User: The target is a T9SS type A sorting domain-containing protein from Aquiflexum lacus, possibly one domain of it, and the binder is a nanobody. These are the two chains, each numbered sequentially from its first residue.
Target sequence: REITMYRELPPGEILIYPNPGREESNILVQLSGPGKVEIRIFDATGRLVYEEKEKQEGSFVRNLDLRGLSAGMYQVIVNSGNEVMTGRLVKEE
Starting nanobody: QVQLVESGGGLVRTGGSLRLSCAASGSGSDILLAKWYRQAPGLQREWIATITIFGRTSYASSVEGRFTGSRENEETVYLYLNNLEPEDTAVYYCEVAILRTFKRYWGQGTQVTVSS

Predicted structure:
């Protein structure tokens, strides 16, 4: 449940914690500057299960409510214009 | 629980420099992300800088090139204010998200005054 080795995050990846998540998880998205941001989450079949669009003041954190999602693997995609960042979220029961 | 203290403000002449500090204390207080804001009297709070646990920084255009954010350690971030102008006069605040909980906390602010 803790992040113990966080010296580096590969380019284009987001930090998702806890992961696996149960009822909730959080993301850290690193951005170079302010702008409009689109967060989309897809299930294992490629179906969109979550979407949010919002202005952000550079890098940000976001709490995700997982209670409506089935257990499984999800792809989180964040688009801020020229920057596209991704992460894999695992939902547990 | 988690407490934040901003420090390092003061009176400085135009062209001067200051280093602001934002320190988190309490159990499990590692900083995941810190945002610096400032607010002059009668104005809305303005975002000026963000620093992440991985050291990535971003700045508002009004301060880019003059202000530099850095992470000193897991619980402390700095904001270096260089080439200060009277328009930079404001109370400066930090907001942090804590790594363990992703909860957000605000400091009480530190005053920066830039004289002609």
């Amino acid at each position: 449940r803790e992040i113990t080795m966080y010296r580096e995050l590969p380019p284009g990846e987001i930090l998702i914690y806890p992961n696996p998540g149960r009822e909730e998880s959080n993301i850290l998205v690193q951005l170079s500057g302010p702008g409009k941001v689109e967060i989309r989450i897809f299930d294992a079949t490629g179906r969109l299960v979550y979407e949010e669009k919002e202005k952000q003041e550079g890098s940000f954190v976001r709490n995700l409510d997982l209670r409506g999602l089935s257990a499984g693997m999800y792809q989180v995609i964040v688009n801020s214009g020229n920057e596209v960042m991704t992460g894999r979220l695992v939902k547990e029961e | 629980q988690v407490q934040l203290v901003e420090s390092g403000g003061g009176l400085v002449r135009t062209g001067g420099s200051l280093r602001l500090s934002c320190a988190a204390s309490g159990s499990g207080s590692d900083i995941l992300l810190a945002k610096w804001y400032r607010q002059a009297p009668g104005l809305q709070r303005e975002w000026i800088a963000t620093i992440t646990i991985f050291g990535r920084t971003s700045y508002a255009s009004s301060v880019e090139g003059r202000f530099t954010g850095s992470r000193e350690n897991e619980e402390t971030v700095y904001l270096y204010l260089n080439n200060l102008e009277p328009e930079d006069t404001a109370v400066y605040y930090c907001e942090v998200a804590i790594l363990r909980t992703f909860k957000r906390y605000w400091g009480q602010g530190t005053q920066v005054t830039v004289s002609s």
What does the binding site look like?

Reply: It is a mixed surface. Strand residues Leu15, Tyr17, Leu28, Phe60 and Val61 of the target offer hydrophobic and aromatic side chains, while loops around Tyr6–Leu9, Gln30–Gly33 and Gly58–Ser59 add polar groups and exposed backbone. In the starting nanobody, Phe54 reaches the Leu9, Leu15 and Leu28 area, Leu32 and Leu33 cover Leu28 and its neighbours, and Phe102 sits by Tyr17, Asn26 and Val61. The structures, and every gain or loss discussed here, are computational estimates, not measurements.

User: Start with a double mutant: Leu32→Ile in CDR1 and Arg104→Leu in CDR3. Leu32 packs against target Leu28 and Val61, and Arg104 only grazes Val61. What happens?

Reply: The pair is predicted to impair binding strongly, so the starting design remains the running best. The model finds no reliable placement for this mutant, so new contacts can't be read. Losing the positive charge at 104 may matter, but the two substitutions aren't separated.

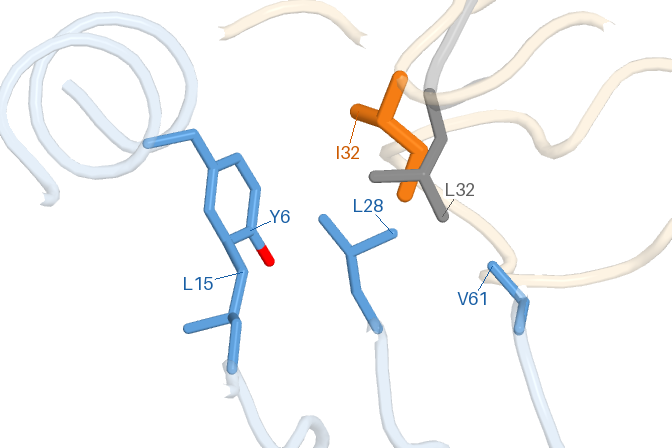
Leu32→Ile in the nanobody, old side chain gray and new one orange, with target residues Tyr6, Leu15, Leu28 and Val61 in blue. Only one of the repeated predictions is pictured each time, with dashes for its possible hydrogen bonds; some don't hold up in repeat predictions, and the text doesn't count them.

User: Next, Leu33→Ile with Lys35→Tyr, both in CDR1. Leu33 covers target Leu28, Ser59 and Phe60, and Lys35 lies lightly against Glu57 and Ser59.

Reply: The modelled interaction gets much weaker, and the running best stands. Again the binder's position is too uncertain to interpret. Tyr35 lacks the positive charge that Lys35 holds near target Glu57, a plausible cost, though Ile33 could share the blame.

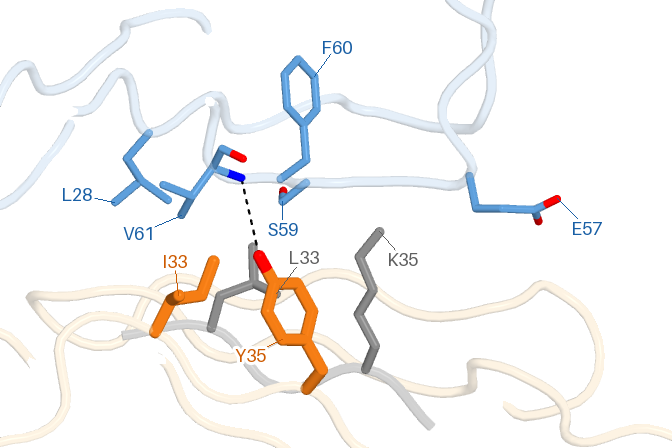
Leu33→Ile and Lys35→Tyr in the nanobody, near target residues Leu28, Glu57, Ser59, Phe60 and Val61.

User: What about Arg56→Lys in CDR2 with Ala97→Leu in CDR3? Arg56 packs on target Gln30 and Leu31 and forms a salt bridge with Glu83, while Ala97 rests on Val61.

Reply: This mutant is predicted to destabilize the complex severely, and the running best is unchanged. No dependable pose emerges. Lys56 keeps the charge, so charge loss can't be the explanation; the larger Leu97 may crowd its surroundings, but that is only an inference.

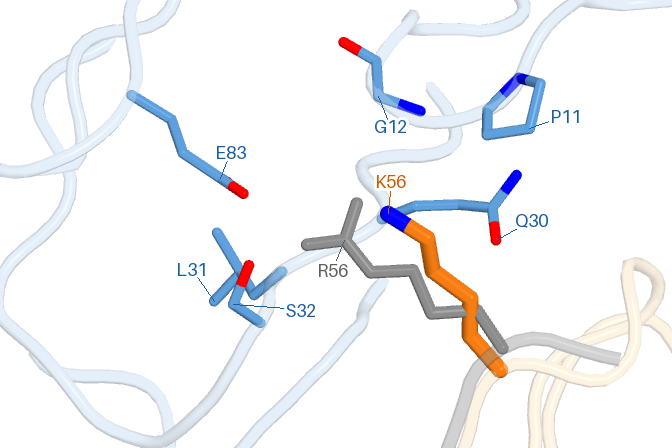
Arg56→Lys in the nanobody, near target residues Pro11, Gly12, Gln30, Leu31, Ser32 and Glu83.

User: Now Leu33→Thr and Thr52→His together. Leu33 has the same neighbours as before, and Thr52 packs on target Gln30 and hydrogen-bonds to it.

Reply: Binding is predicted to be strongly impaired, leaving the running best in place. The mutant has no trustworthy docked arrangement. Thr33 is smaller and more polar than Leu, which suits target Leu28 and Phe60 poorly, but His52 changes at the same time.

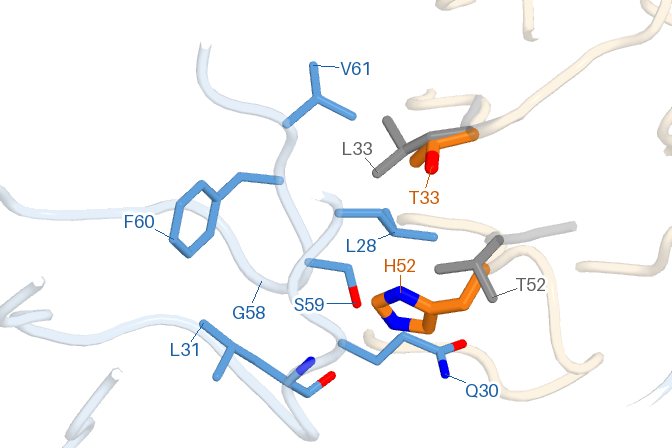
Leu33→Thr and Thr52→His, with the mutant laid onto the earlier design's pose, near target residues Gln30, Leu28, Leu31, Gly58, Ser59, Phe60 and Val61.

User: Try a single substitution in CDR3, Arg100→Glu. Arg100 makes only slight contact with target Tyr17.

Reply: It is predicted to improve binding, and this mutant becomes the running best. Glu100 now packs against target Arg1. Opposite charges probably favor that pairing, whereas the original arginine would have brought a like charge.

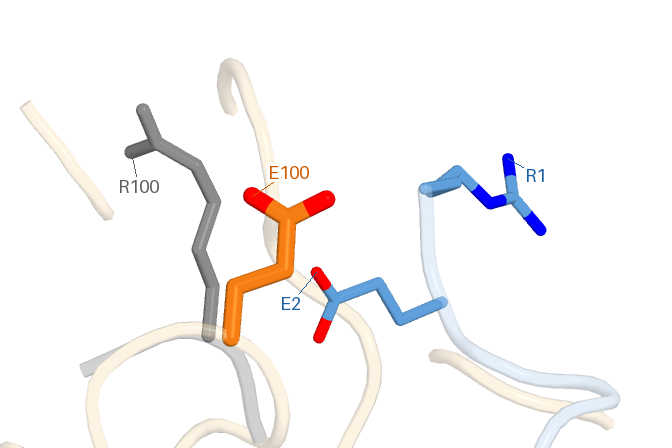
Arg100→Glu in the nanobody, near target residues Arg1 and Glu2.

User: From that design, Phe102→Glu in CDR3. Phe102 packs on target Tyr17, Asn26, Ile27 and Val61. Does a second acid fit here?

Reply: The modelled interaction gets weaker, so the substitution is not kept. Glu102 packs on Asn26 and hydrogen-bonds to it, but lies close to target Glu24, and that like charge is a likely penalty. Elsewhere, Leu32 gains Tyr17, while Lys35 loses its hydrogen bond to the Ser59 backbone, Phe54 loses Glu8 and Ala97 loses Val61.

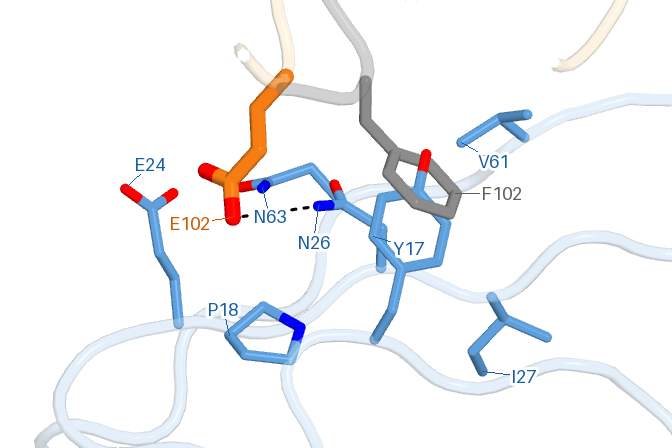
Phe102→Glu in the nanobody, near target residues Tyr17, Pro18, Glu24, Asn26, Ile27, Val61 and Asn63.

User: Then Leu33→Asn with Ser58→Gly in CDR2? Leu33 packs on target Leu28, Ser59, Phe60 and Val61; Ser58 has only light contact with the loops at 31–33 and 58–59.

Reply: The double mutant is predicted to impair binding strongly, and the running best holds. Its pose is unresolved. Polar Asn33 is a poor match for a largely hydrophobic patch, though the effect of Gly58 can't be separated out.

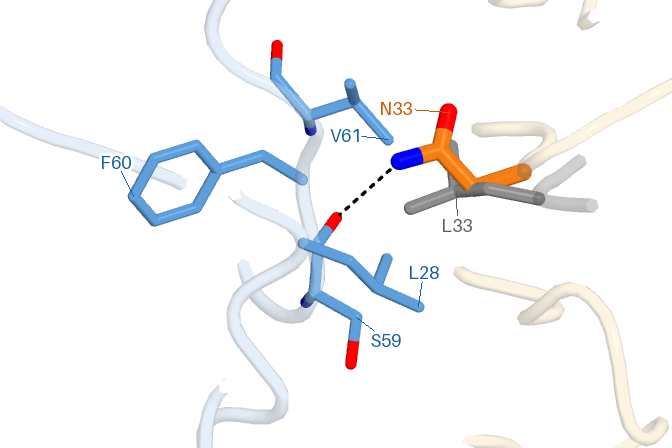
Leu33→Asn in the nanobody, near target residues Leu28, Ser59, Phe60 and Val61.

User: Consider two new tyrosines, Asp30→Tyr in CDR1 and Phe102→Tyr. Asp30 packs on target Arg1 and forms a salt bridge with it; Phe102 keeps the contacts described earlier.

Reply: The complex is predicted to be strongly destabilized, and the running best is retained. The model can't place this mutant with confidence. Tyr30 is uncharged and cannot replace the salt bridge to Arg1, a reasonable suspect, but Tyr102 is untested alone.

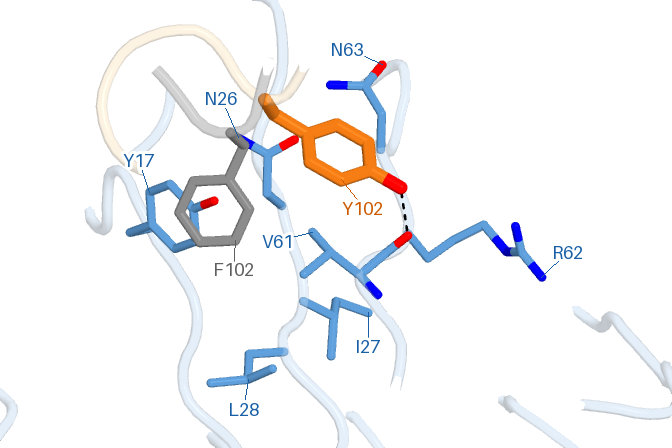
Phe102→Tyr in the nanobody, near target residues Tyr17, Asn26, Ile27, Leu28, Val61, Arg62 and Asn63.

User: Arg56→Tyr by itself, then. Arg56 packs on target Gln30 and has its salt bridge with Glu83.

Reply: Binding is predicted to be much weaker, so Arg56 stays. Tyr56 has only faint contact with Gln30 and Ser59, and the salt bridge is gone. The hydrogen bonds from Tyr37 to Glu57 and from Thr50 to the Glu57 backbone also vanish, along with Thr50's packing on Ser59. With Thr50 beside it, tyrosine apparently doesn't repay the lost charge pairing.

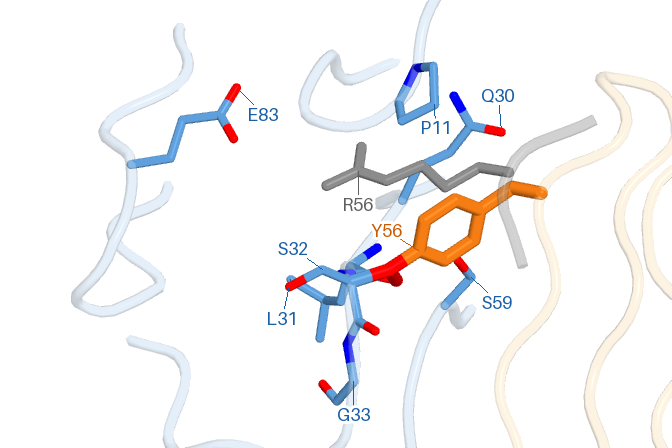
Arg56→Tyr in the nanobody, near target residues Pro11, Gln30, Leu31, Ser32, Gly33, Ser59 and Glu83.

User: What if Arg56→Tyr is joined by Thr50→Asn, also in CDR2? Thr50 hydrogen-bonds to the backbone of target Glu57 and packs on Ser59.

Reply: The pair is predicted to improve binding and becomes the running best. Asn50 hydrogen-bonds to the backbone of both Glu57 and Ser59. Tyr56 now packs on Gln30, Leu31 and Ser32 and bonds to the Ser32 backbone. Thr52 also gains Leu28, and Ser58 bonds to the Leu31 backbone. Since Tyr56 alone fares badly, Asn50 seems to make the difference, probably through its added polar contact; Asn50 without Tyr56 is untested.

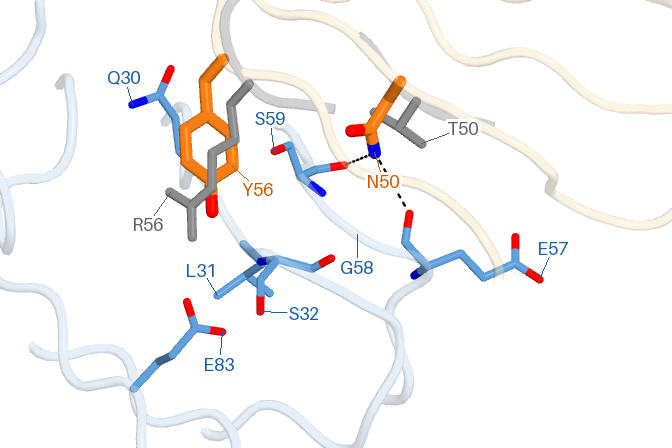
Thr50→Asn and Arg56→Tyr in the nanobody, near target residues Gln30, Leu31, Ser32, Glu57, Gly58, Ser59 and Glu83.

User: With those in place, Phe54→Leu in CDR2 and Leu99→Ile in CDR3. Phe54 packs on target Tyr6, Glu8, Leu9, Leu15 and Leu28; Leu99 packs on Ile3.

Reply: The modelled interaction gets far weaker, and the running best is kept. No confident binding arrangement results. Leu54 is smaller than Phe and has no ring, so it may fill the pocket less well, but Ile99 is a second possible cause.

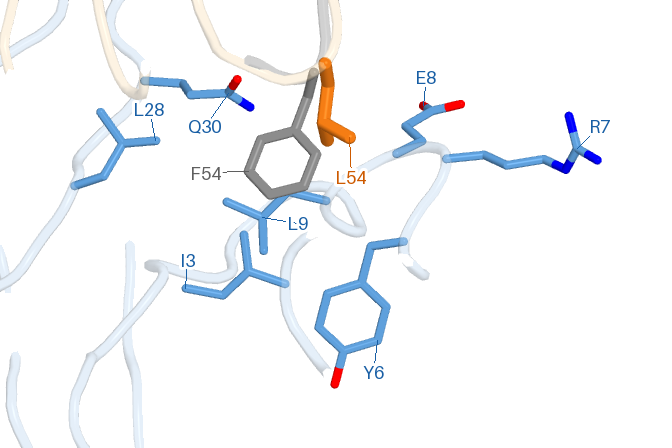
Phe54→Leu, with the mutant laid onto the earlier design's pose, near target residues Ile3, Tyr6, Arg7, Glu8, Leu9, Leu28 and Gln30.

User: Arg104→Val on its own? Arg104 merely brushes target Val61.

Reply: Even alone, it is predicted to impair binding strongly, so Arg104 remains. Val104 makes no lasting contact with the target. The contacts don't explain so large a loss from so slight a starting touch; the lost positive charge is one possibility.

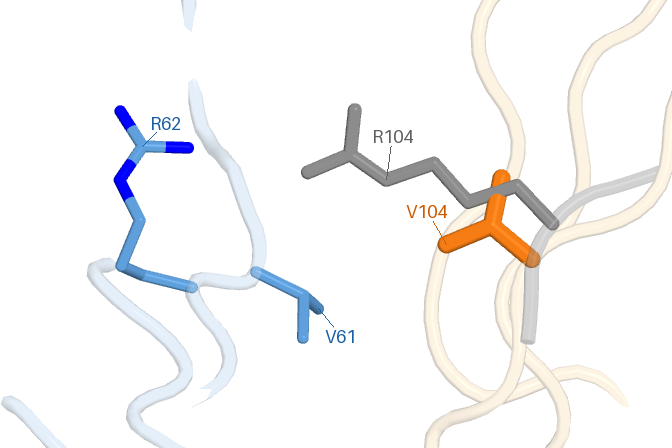
Arg104→Val in the nanobody, near target residues Val61 and Arg62.

User: Phe54→His with Ala97→Ser. The old side chains are the same Phe54 in its pocket and Ala97 resting on target Val61.

Reply: This mutant is predicted to destabilize the complex, and the running best stays. His54 packs only on Leu9, with hydrogen bonds to Gln30 and the Arg7 backbone, and Ser97 hardly meets Val61. Ile53 gains Tyr6, but Lys35 loses its bond to the Glu57 backbone and Phe102 loses Ile27. The more polar His54 plausibly gives up hydrophobic packing, though Ser97 may contribute.

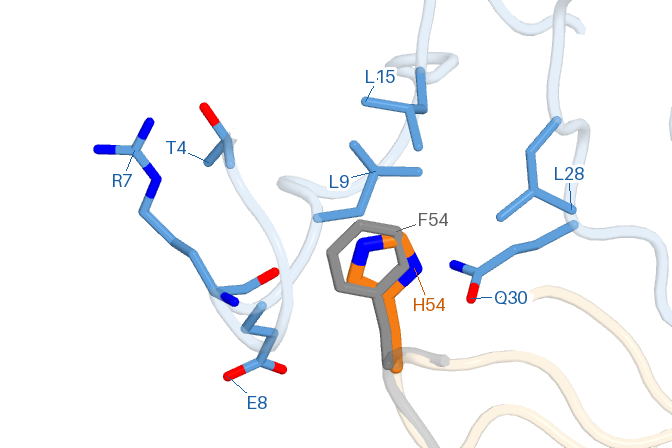
Phe54→His in the nanobody, near target residues Thr4, Arg7, Glu8, Leu9, Leu15, Leu28 and Gln30.

User: Tyr56→Leu alone? Tyr56 packs on target Gln30, Leu31 and Ser32 and hydrogen-bonds to the Ser32 backbone.

Reply: Binding is predicted to be impaired, and Tyr56 stays. Leu56 still packs on Gln30 and Leu31 but loses Ser32 entirely. Hydrogen bonds from Lys35 to the Glu57 backbone and from Ser58 to the Leu31 backbone disappear too, as does Asn50's packing on Ser59. Leucine has neither ring nor hydroxyl, so either absence could be responsible.

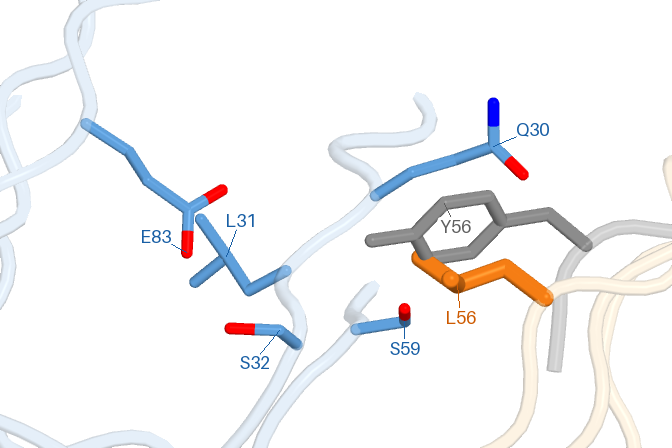
Tyr56→Leu in the nanobody, near target residues Gln30, Leu31, Ser32, Ser59 and Glu83.

User: Leu99→Ile and Arg104→Leu, both in CDR3. Leu99 packs on target Ile3, and Arg104 still has only its light touch on Val61.

Reply: The pair is predicted to weaken the interaction greatly, and the running best is unchanged. Ile99 keeps Ile3 and even adds Tyr17, but Leu104 finds no stable partner and Phe102 loses Ile27. Loss of the charge at 104 fits the result, as it does for Val104, without being proved by it.

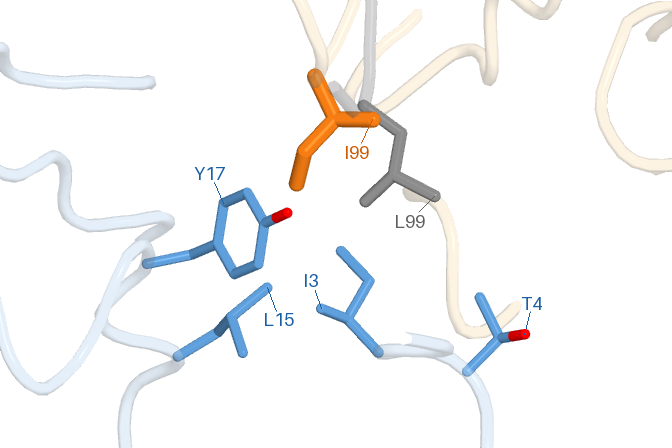
Leu99→Ile in the nanobody, near target residues Ile3, Thr4, Leu15 and Tyr17.

User: Asn50→Thr with Phe54→Asp. Asn50 holds the backbone of target Glu57 and Ser59, and Phe54 fills its hydrophobic pocket.

Reply: Binding is predicted to be strongly impaired, so neither substitution is kept. The pose is too uncertain to supply contacts. A charged Asp54 is ill suited to Leu9, Leu15 and Leu28, and reverting Asn50 may add to the damage.

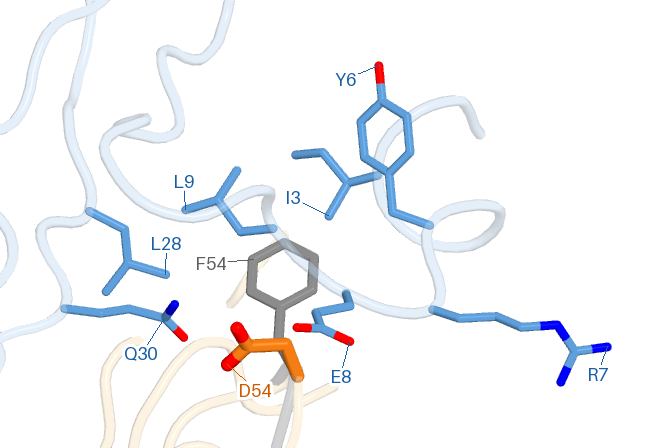
Phe54→Asp, with the mutant laid onto the earlier design's pose, near target residues Ile3, Tyr6, Arg7, Glu8, Leu9, Leu28 and Gln30.

User: Lys35→Tyr with Phe102→Asn? Lys35 hydrogen-bonds to the backbone of target Glu57, and Phe102 packs on Tyr17, Asn26, Ile27 and Val61.

Reply: The complex is predicted to be severely destabilized, and the running best remains. The model offers no settled interface. Tyr35 gives up lysine's charge near Glu57, which may hurt, but Asn102 is also new.

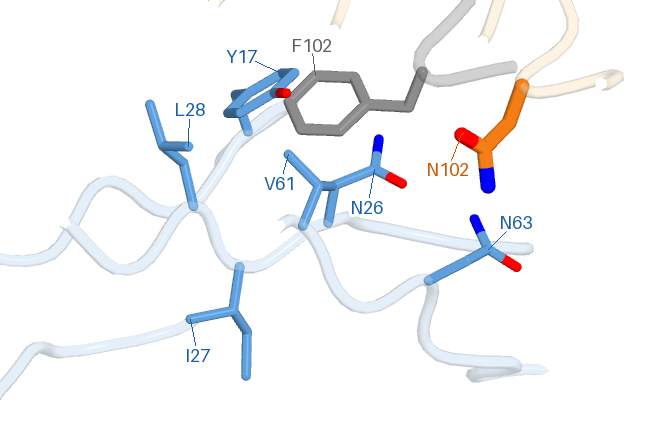
Phe102→Asn in the nanobody, near target residues Tyr17, Asn26, Ile27, Leu28, Val61 and Asn63.

User: Now Tyr56→Phe and Phe102→Ala. The first removes a hydroxyl that bonds to the target's Ser32 backbone; the second removes a ring that touches four target residues.

Reply: Together they are predicted to improve binding, and this mutant becomes the running best. Phe56 still packs on Gln30, Leu31 and Ser32 without the hydrogen bond. Ala102 touches only Asn26, but Leu32 and Leu99 now pack on Tyr17, and Leu99's backbone hydrogen-bonds to Tyr17. The smaller Ala102 may leave room for those leucines; which substitution helps more is unresolved.

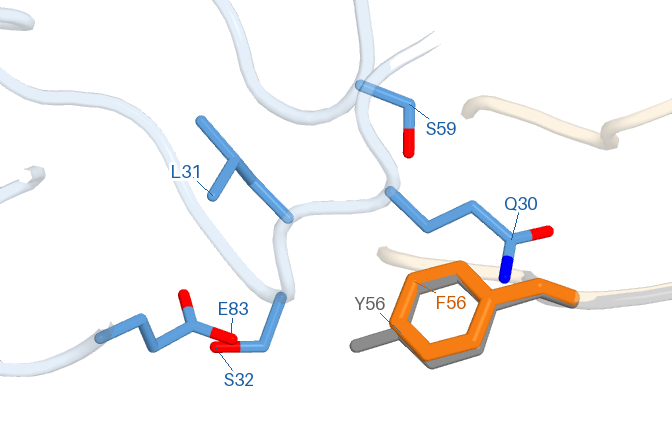
Tyr56→Phe in the nanobody, near target residues Gln30, Leu31, Ser32, Ser59 and Glu83.

User: On that background, Phe54→Trp and Ser58→Gly. Phe54 packs on target Arg7, Glu8, Leu9, Leu15, Leu28 and Gln30; Ser58 packs on Ser32 and bonds to the Leu31 backbone.

Reply: The modelled interaction gets weaker, and the running best is kept. Trp54 touches the same six residues, while Gly58 has only faint contact with Leu31 and Ser32. Leu33 gains Leu28, Trp47 gains Gly33 and Tyr59 gains a backbone bond to Ser32, but Asn50 loses its bond to the Glu57 backbone and Thr52 loses Leu28. Glycine has no side chain to replace serine's hydrogen bond, a likely part of the cost.

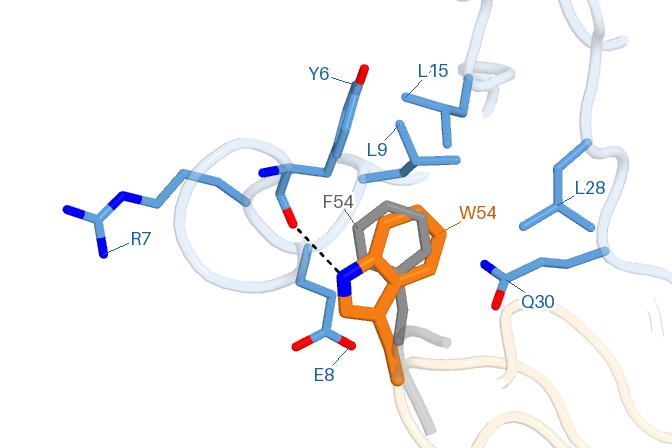
Phe54→Trp in the nanobody, near target residues Tyr6, Arg7, Glu8, Leu9, Leu15, Leu28 and Gln30.

User: Which design ends up best overall?

Reply: The one carrying Thr50→Asn, Arg56→Phe, Arg100→Glu and Phe102→Ala. Its predicted binding is much stronger than that of the starting nanobody.
Final nanobody: QVQLVESGGGLVRTGGSLRLSCAASGSGSDILLAKWYRQAPGLQREWIANITIFGFTSYASSVEGRFTGSRENEETVYLYLNNLEPEDTAVYYCEVAILETAKRYWGQGTQVTVSS

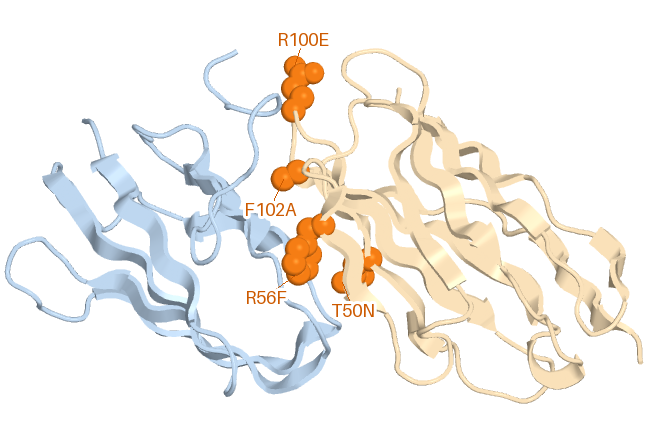
The whole final complex, target pale blue and nanobody pale orange, with the side chains that differ from the start as orange spheres.

User: So what does this target want from a binder?

Reply: The predictions favor a hydrophobic core framed by precise polar contacts. At binder position 54, they favor Phe against target Leu9, Leu15 and Leu28; Leu, His, Asp and Trp all accompany losses, though never alone. Leu32 and Leu33 suit the surface around Leu28, Phe60 and Val61, and replacements there fail in every pair tried.

Around this core, Asn50 and Lys35 hold the backbone of target Glu57 and Ser59. Position 56 favors an aromatic side chain over Gln30, Leu31 and Ser32, but Tyr succeeds only once Asn50 is present, and Leu is worse. Ser58 adds a hydrogen bond to the Leu31 backbone, and is best kept.

In CDR3, Glu100 suits the region near Arg1, while an acid at 102 is disfavored near Glu24. Small Ala102 appears in the best design, but its own share is unknown. Keep Arg104, which bonds to the Val61 backbone in the final model: Val alone is strongly unfavorable, and both pairs containing Leu fail as well. Above all, avoid polar or charged groups in the Phe54 pocket, and judge positions 50 and 56 together.